Replacements in a nanobody modelled against an Rrf2 family regulator

The target is an Rrf2 family transcriptional regulator from Dubosiella newyorkensis.

Target sequence: MNRKVDYALRLLRALQDQELHTTSSLCALACIPKPFAHKILNSLHKANVVQNIPGARGGSRLIADLGLLSLYDLMQILDERESISPCLEPAYQCEWRACHESRCMVCEHLRSIQAQVDSIYRSKTIASLFEEVSPSHDK

Starting nanobody (VHH), numbered sequentially along the chain: QLQLVESGGGLVQAGGSLRLSCTASGSTDKMGWFRQGPGKEREFVAYIYDDDDDTYYADSVKGRFTISRDNAKNTLYLQMNSLKSEDTAVYYCAALSLDGQAGTVWGKGTRVTVSS

Folding the sequences together gives this model.
Amino acid sequence: MNRKVDYALRLLRALQDQELHTTSSLCALACIPKPFAHKILNSLHKANVVQNIPGARGGSRLIADLGLLSLYDLMQILDERESISPCLEPAYQCEWRACHESRCMVCEHLRSIQAQVDSIYRSKTIASLFEEVSPSHDK
Amino acid sequence: QLQLVESGGGLVQAGGSLRLSCTASGSTDKMGWFRQGPGKEREFVAYIYDDDDDTYYADSVKGRFTISRDNAKNTLYLQMNSLKSEDTAVYYCAALSLDGQAGTVWGKGTRVTVSS
Repeated sequence: MNRKVDYALRLLRALQDQELHTTSSLCALACIPKPFAHKILNSLHKANVVQNIPGARGGSRLIADLGLLSLYDLMQILDERESISPCLEPAYQCEWRACHESRCMVCEHLRSIQAQVDSIYRSKTIASLFEEVSPSHDK
Repeated sequence: QLQLVESGGGLVQAGGSLRLSCTASGSTDKMGWFRQGPGKEREFVAYIYDDDDDTYYADSVKGRFTISRDNAKNTLYLQMNSLKSEDTAVYYCAALSLDGQAGTVWGKGTRVTVSS
């Protein structure tokens, strides 16, 4: 999980009270550089996860339900979803397949693994990530 | 503007079944059901991804409830079996549209009462 996704989770945690927060307040609460916070808040605003209100009395507030929003959805909003291998990317040009003019069995297996990884991300709501971790175990 | 209309709520005996429906007026990426019982906070029930019908459930309903979608009717369903009194709640349909301006949209809810 990259730095942009990590910072977004910190911002969403700070916004859980659904109150209006200035960017400066959010940066202080989340320990995030202000330029990075602006970029993330803009992405969240475009996806209607937060409402950005301009002006001196403005700020950001959470408007989406974090119980419906998964970690997978957040990664999609931030354009930070990366394949586990370059060969799964749409623009990838595989020299092995070009040389052999055949199906790549490694790529097929990696596609199956990618589907399982995606399922794990889809199963975790943002709200669930903010729940207290149970000390008893083996979920 | 994306709109959601629920139906199918009602009174049912414990152990019975009920099917909820939710019709969406536009495109969604993900739809789900939430519920709010008397004196409780709204809680997650289930959601489904529209592109591949991949489904996810709360532990409290797993094995008893089934979420599904009819893309031709743009309608979300919740089949509720083996109902218990603790399932009594107002059930809300919710939808997410990541490429639109809708964000999270909520229906008005449909009441389900499970009598013991």

All structures and outcomes described here are computed predictions, and none comes from a measurement.

Against the target, the mutant carrying K30I and L98F is predicted to perform far worse than the parent sequence, here the starting nanobody. In the parent, binder K30 forms a salt bridge with target D73, lies against target L68 and hydrogen-bonds to its backbone, while binder L98 rests on target I77. Isoleucine can supply neither the charge nor the side-chain hydrogen bond of lysine. However, the mutant cannot be placed reliably on the target, and this pair alone does not show which replacement is responsible. Neither is kept.

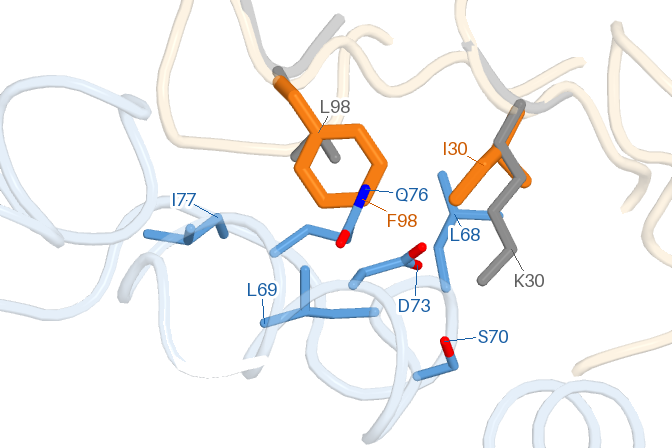
K30I and L98F overlaid on the parent pose near target L68, D73 and I77, with old side chains in gray, new ones in orange and target residues in blue. Here and below, any dashes link polar atoms that lie close in one sampled model; a bond that most other predictions lack is treated as absent in the text.

Where D53G is made, the binder's predicted affinity climbs. Neither the aspartate nor the glycine keeps a steady contact with the target, so the contacts do not explain the gain. Glycine may give this aspartate-rich binder loop more freedom or relieve some crowding of negative charge. D53G enters the parent sequence.

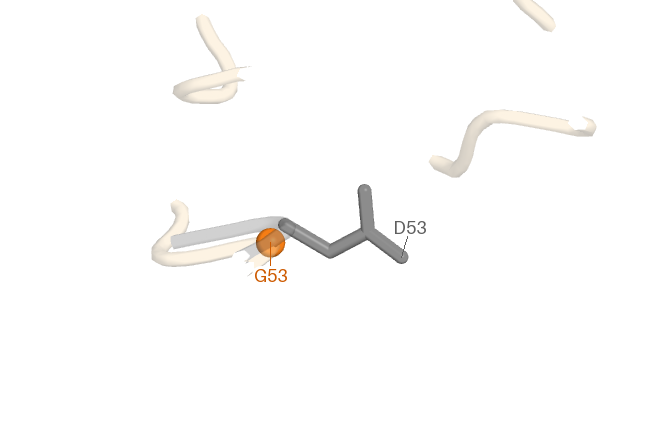
D53G in the binder, with no target residue near enough to be drawn.

The A102E mutant's modelled binding parallels that of the parent sequence. Binder A102 only grazes target N48, whereas E102 hydrogen-bonds to it through its own backbone. The added carboxylate has no evident partner, and the new bond brings no clear benefit in this background. The parent is unchanged.

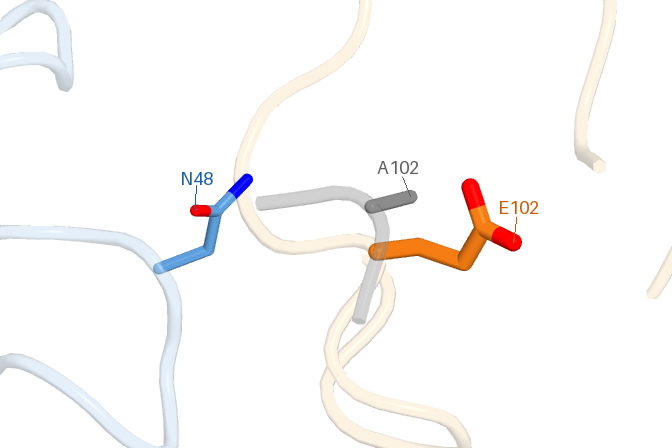
A102E beside target N48.

The mutant combining K30I and A102E is predicted to perform far worse than the parent sequence. It has no dependable pose, so its new contacts cannot be read. Since A102E alone is neutral in the same parent, K30I is the likely cause. The inference is that this site needs the lysine, whose amine can pair with target D73 and the backbone of target L68 while its hydrocarbon stem lies along L68. The pair is discarded.

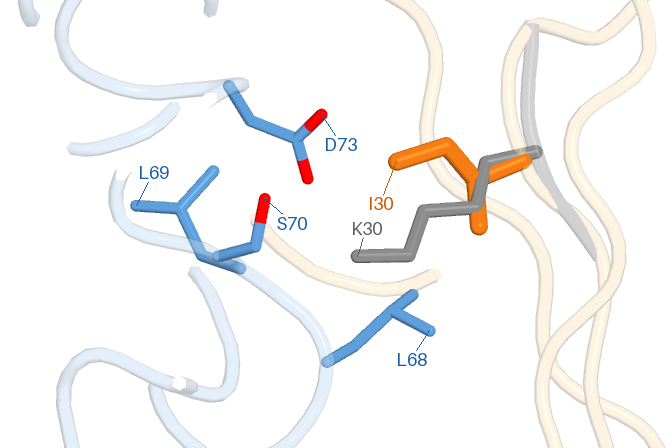
K30I overlaid on the parent pose, with target L68, L69, S70 and D73.

With D50W and L98F together, computed binding outperforms that of the parent sequence. Binder position 50 has no lasting target contact as either residue. At position 98, leucine packs only against target I77, but the larger phenylalanine also covers target L69 and D73, and its backbone hydrogen-bonds to target N48. Nearby, the backbone of binder S97 gains a bond to N48, and binder T104 pairs backbone to backbone with target I63.

Some contacts are given up: binder D51 loses its salt bridge with target R122, binder Y56 its hydrogen bond to target S119, and binder L96 its packing on target L69. The broader reach of the ring is a plausible source of the net gain, although this mutant does not separate the two replacements. Both are carried forward.

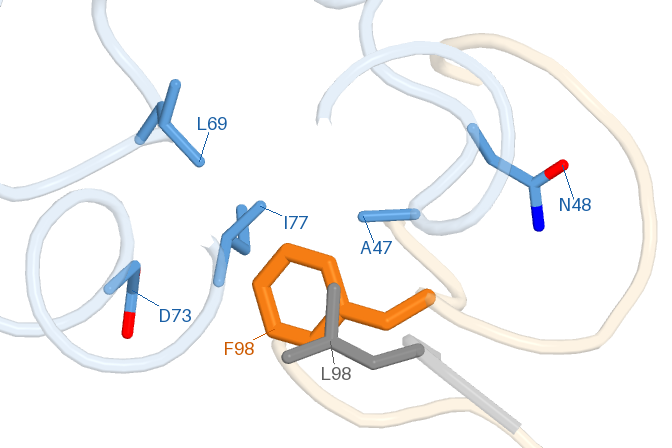
L98F among target A47, N48, L69, D73 and I77.

Where A102E is made in this updated parent, predicted affinity rises. The alanine only brushes target N48 and I63, and the glutamate again bonds to N48 through its backbone. The backbone of binder G103 gains a bond to N48 as that of binder F98 loses its own. Binder Y56 also recovers its hydrogen bond to target S119, and binder L96 packs against target A64. The benefit may therefore come from a resettling of the loop more than from the charge. A replacement that is neutral before D50W and L98F is useful alongside them, and A102E joins the parent sequence.

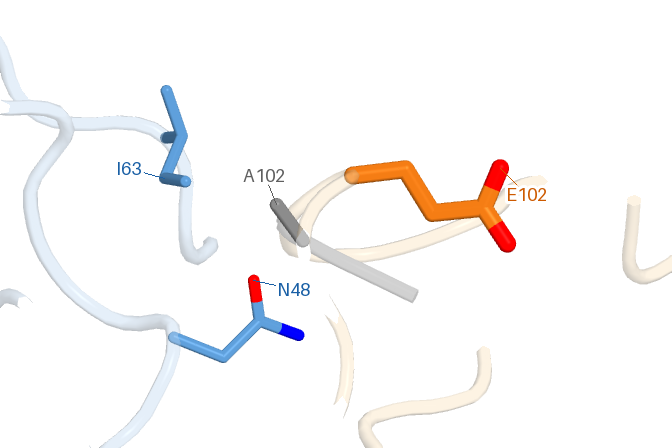
A102E with target N48 and I63.

The A94T mutant's modelled binding matches that of the parent sequence. Binder A94 scarcely reaches target L68, and the larger threonine packs against it. At the same time, binder K30, F34 and L96 lose their packing on that leucine, which suggests that contact is merely redistributed around an already well-covered side chain. A94 is retained.

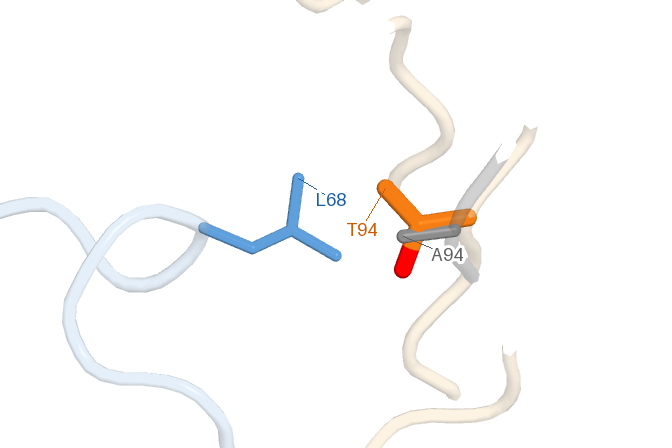
A94T next to target L68.

Against the target, the Y56Q mutant is expected to perform worse than the parent sequence. Binder Y56 hydrogen-bonds to target S119 and lies across target S119, R122 and S123. Glutamine still contacts R122 and S123 but loses both the bond and the packing at S119. Although polar, it probably lacks the reach and flat surface that let tyrosine span this stretch of helix. Y56 stays.

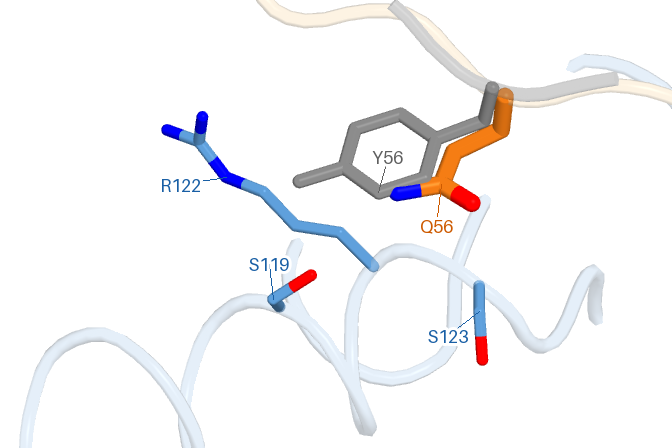
Y56Q facing target S119, R122 and S123.

Where the reversion F98L is made, predicted affinity slips. The phenylalanine packs against target L69, D73 and I77, whereas leucine makes only glancing contact with target A47 and I77. Also lost are the packing of binder K30 on target D73, that of binder L96 on target A64, and the backbone bond from binder S97 to target N48. Because W50 remains in the binder, this mutant isolates a contribution from F98, whose ring appears to fill the site and steady its neighbours. The contribution of W50 is unresolved, and F98 is kept.

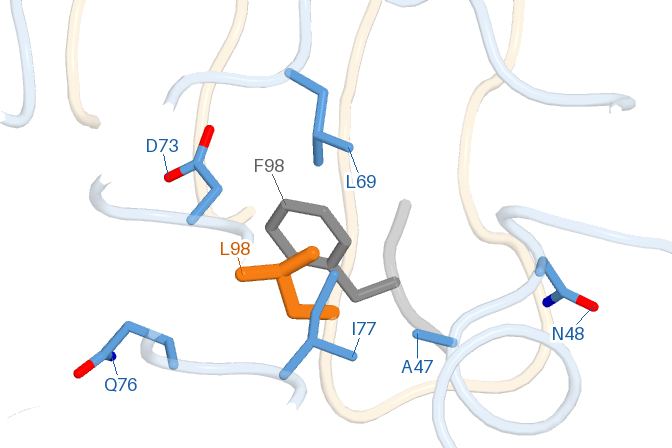
F98L with target A47, N48, L69, D73, Q76 and I77.

The F98E mutant's computed binding falls far short of that of the parent sequence. The packing against target L69, D73 and I77 disappears, glutamate finds no stable contact in its place, and the binder shifts on the target. Binder K30 and L96 lose their packing on target D73 and A64, respectively, and binder Q101 loses its backbone bond to target N48. A carboxylate is probably a poor match for a largely hydrophobic patch bordered by an aspartate, which would explain why it fares worse than leucine. The replacement is dropped.

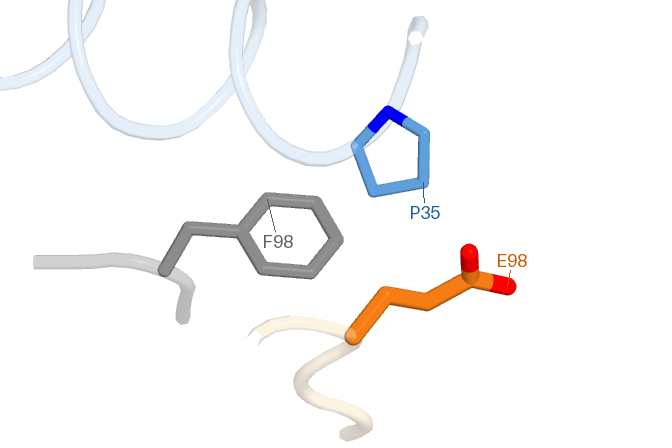
F98E with the parent binder overlaid on the mutant pose and target P35 drawn.

The mutant carrying Y49Q and A94I is predicted to perform far worse than the parent sequence. In the parent, binder Y49 hydrogen-bonds to target S70 and D73 and packs against target D73 and R122, while binder A94 lightly touches target L68. No reliable arrangement of the mutant complex emerges. Removing the tyrosine could undo a well-connected contact, and isoleucine could crowd L68 where the smaller threonine is tolerated, but these effects cannot be separated. Neither replacement is adopted.

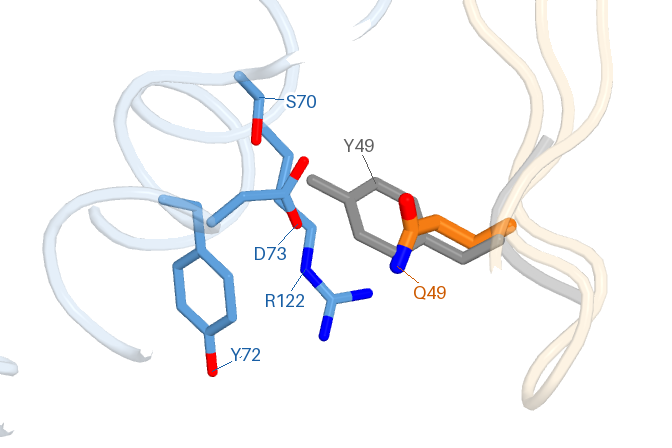
Y49Q near target S70, Y72, D73 and R122.

Where Y56K is made, the binder's predicted affinity drops sharply. Lysine hydrogen-bonds to the backbone of target S123 and packs against target S123 and T125, and binder F34 gains contact with target D65. However, the tyrosine's bond to target S119 and its packing on target S119 and R122 are gone. Both glutamine and lysine thus forfeit S119. The heavier penalty for lysine may reflect the further loss of R122 packing and a positive charge brought near that arginine. Y56 again stays.

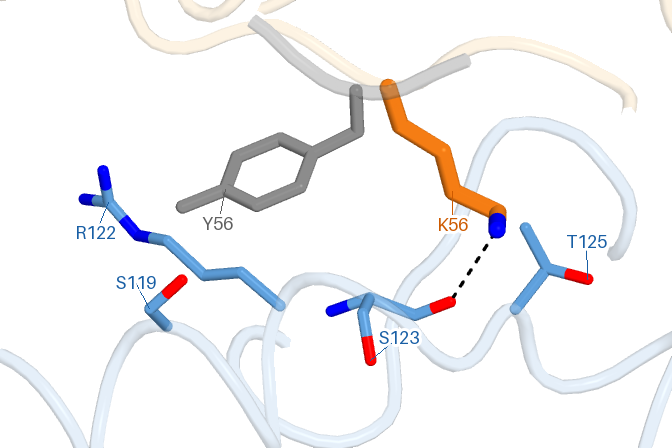
Y56K with target S119, R122, S123 and T125.

With L96F and Q101D together, modelled binding parallels that of the parent sequence. Binder L96 contacts target A64 and L68, and phenylalanine extends this to target N48 and L69. Binder position 101 bonds to N48 through its backbone as either glutamine or aspartate. The wider packing yields no net gain, although opposing effects of the two replacements cannot be excluded. The parent is unchanged.

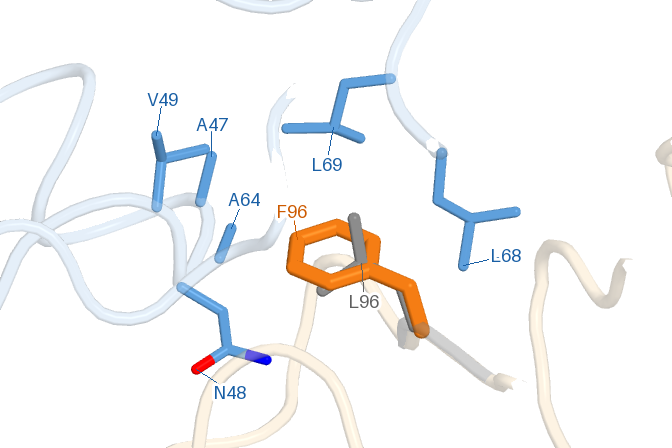
L96F among target A47, N48, V49, A64, L68 and L69.

Against the target, the Y47R mutant is predicted to perform worse than the parent sequence. Arginine preserves the tyrosine's hydrogen bond to the backbone of target R122 and its contact with target T125, but no longer packs against target L68. Binder Y56 also loses its bond and packing at target S119. An aromatic ring presumably suits the leucine better than a flexible, charged side chain does. Y47 is retained.

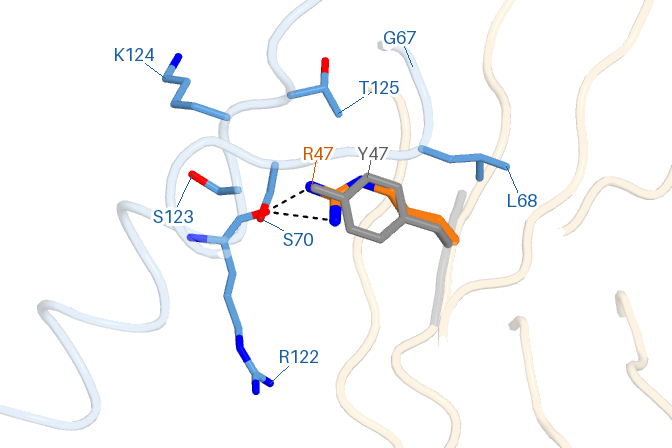
Y47R with nearby target residues, including L68, R122 and T125.

Where S97N is made, predicted affinity is preserved. Both serine and asparagine bond to target N48 through the binder backbone, which probably explains why the exchange matters little. Binder L96 loses its packing on target L68 without an evident cost. The replacement is not carried forward.

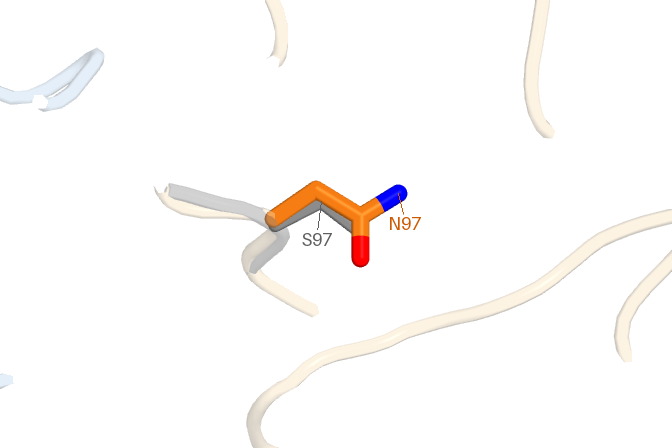
S97N in the binder, with no target residue close enough to be shown.

The best design overall carries D50W, D53G, L98F and A102E. It is predicted to bind far better than the starting nanobody, and its interface is modelled with confidence.

Final sequence: QLQLVESGGGLVQAGGSLRLSCTASGSTDKMGWFRQGPGKEREFVAYIYWDDGDTYYADSVKGRFTISRDNAKNTLYLQMNSLKSEDTAVYYCAALSFDGQEGTVWGKGTRVTVSS

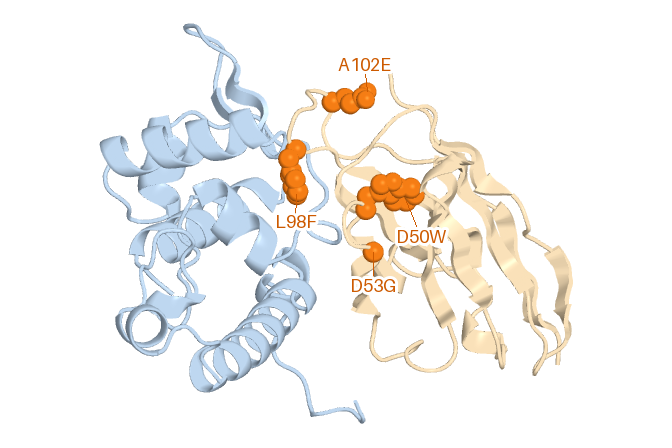
The whole final complex, with the target in pale blue, the binder in pale orange and the side chains that differ from the start as orange spheres.

For this target, the predictions favor aromatic packing supported by well-placed charges. Binder position 98 does best with phenylalanine over target L69, D73 and I77, and position 30 appears to need a lysine that joins target D73 to the backbone of target L68. Tyrosine is preferred at binder position 56, along target S119, R122 and S123, and at position 47, against target L68 and T125. Binder Y49, which bonds to target S70 and D73, is also worth keeping, although it is never replaced alone. Binder D52 and D54 form salt bridges with target R122, and binder F34, L96, T104 and W106 cover the target loop from I63 to L68, roles that rest on modelled contacts alone.

Target N48 is held by the backbone of binder positions 97 and 101 to 103, where loop shape seems to matter more than side-chain chemistry. Within the binder, E102 helps once W50 and F98 are present, and G53 helps without a steady target contact. The predictions argue against a smaller or acidic residue at binder position 98, isoleucine at 30, and flexible polar or positively charged residues in place of the interface tyrosines, while added bulk at binder positions 94 and 96 shows no benefit.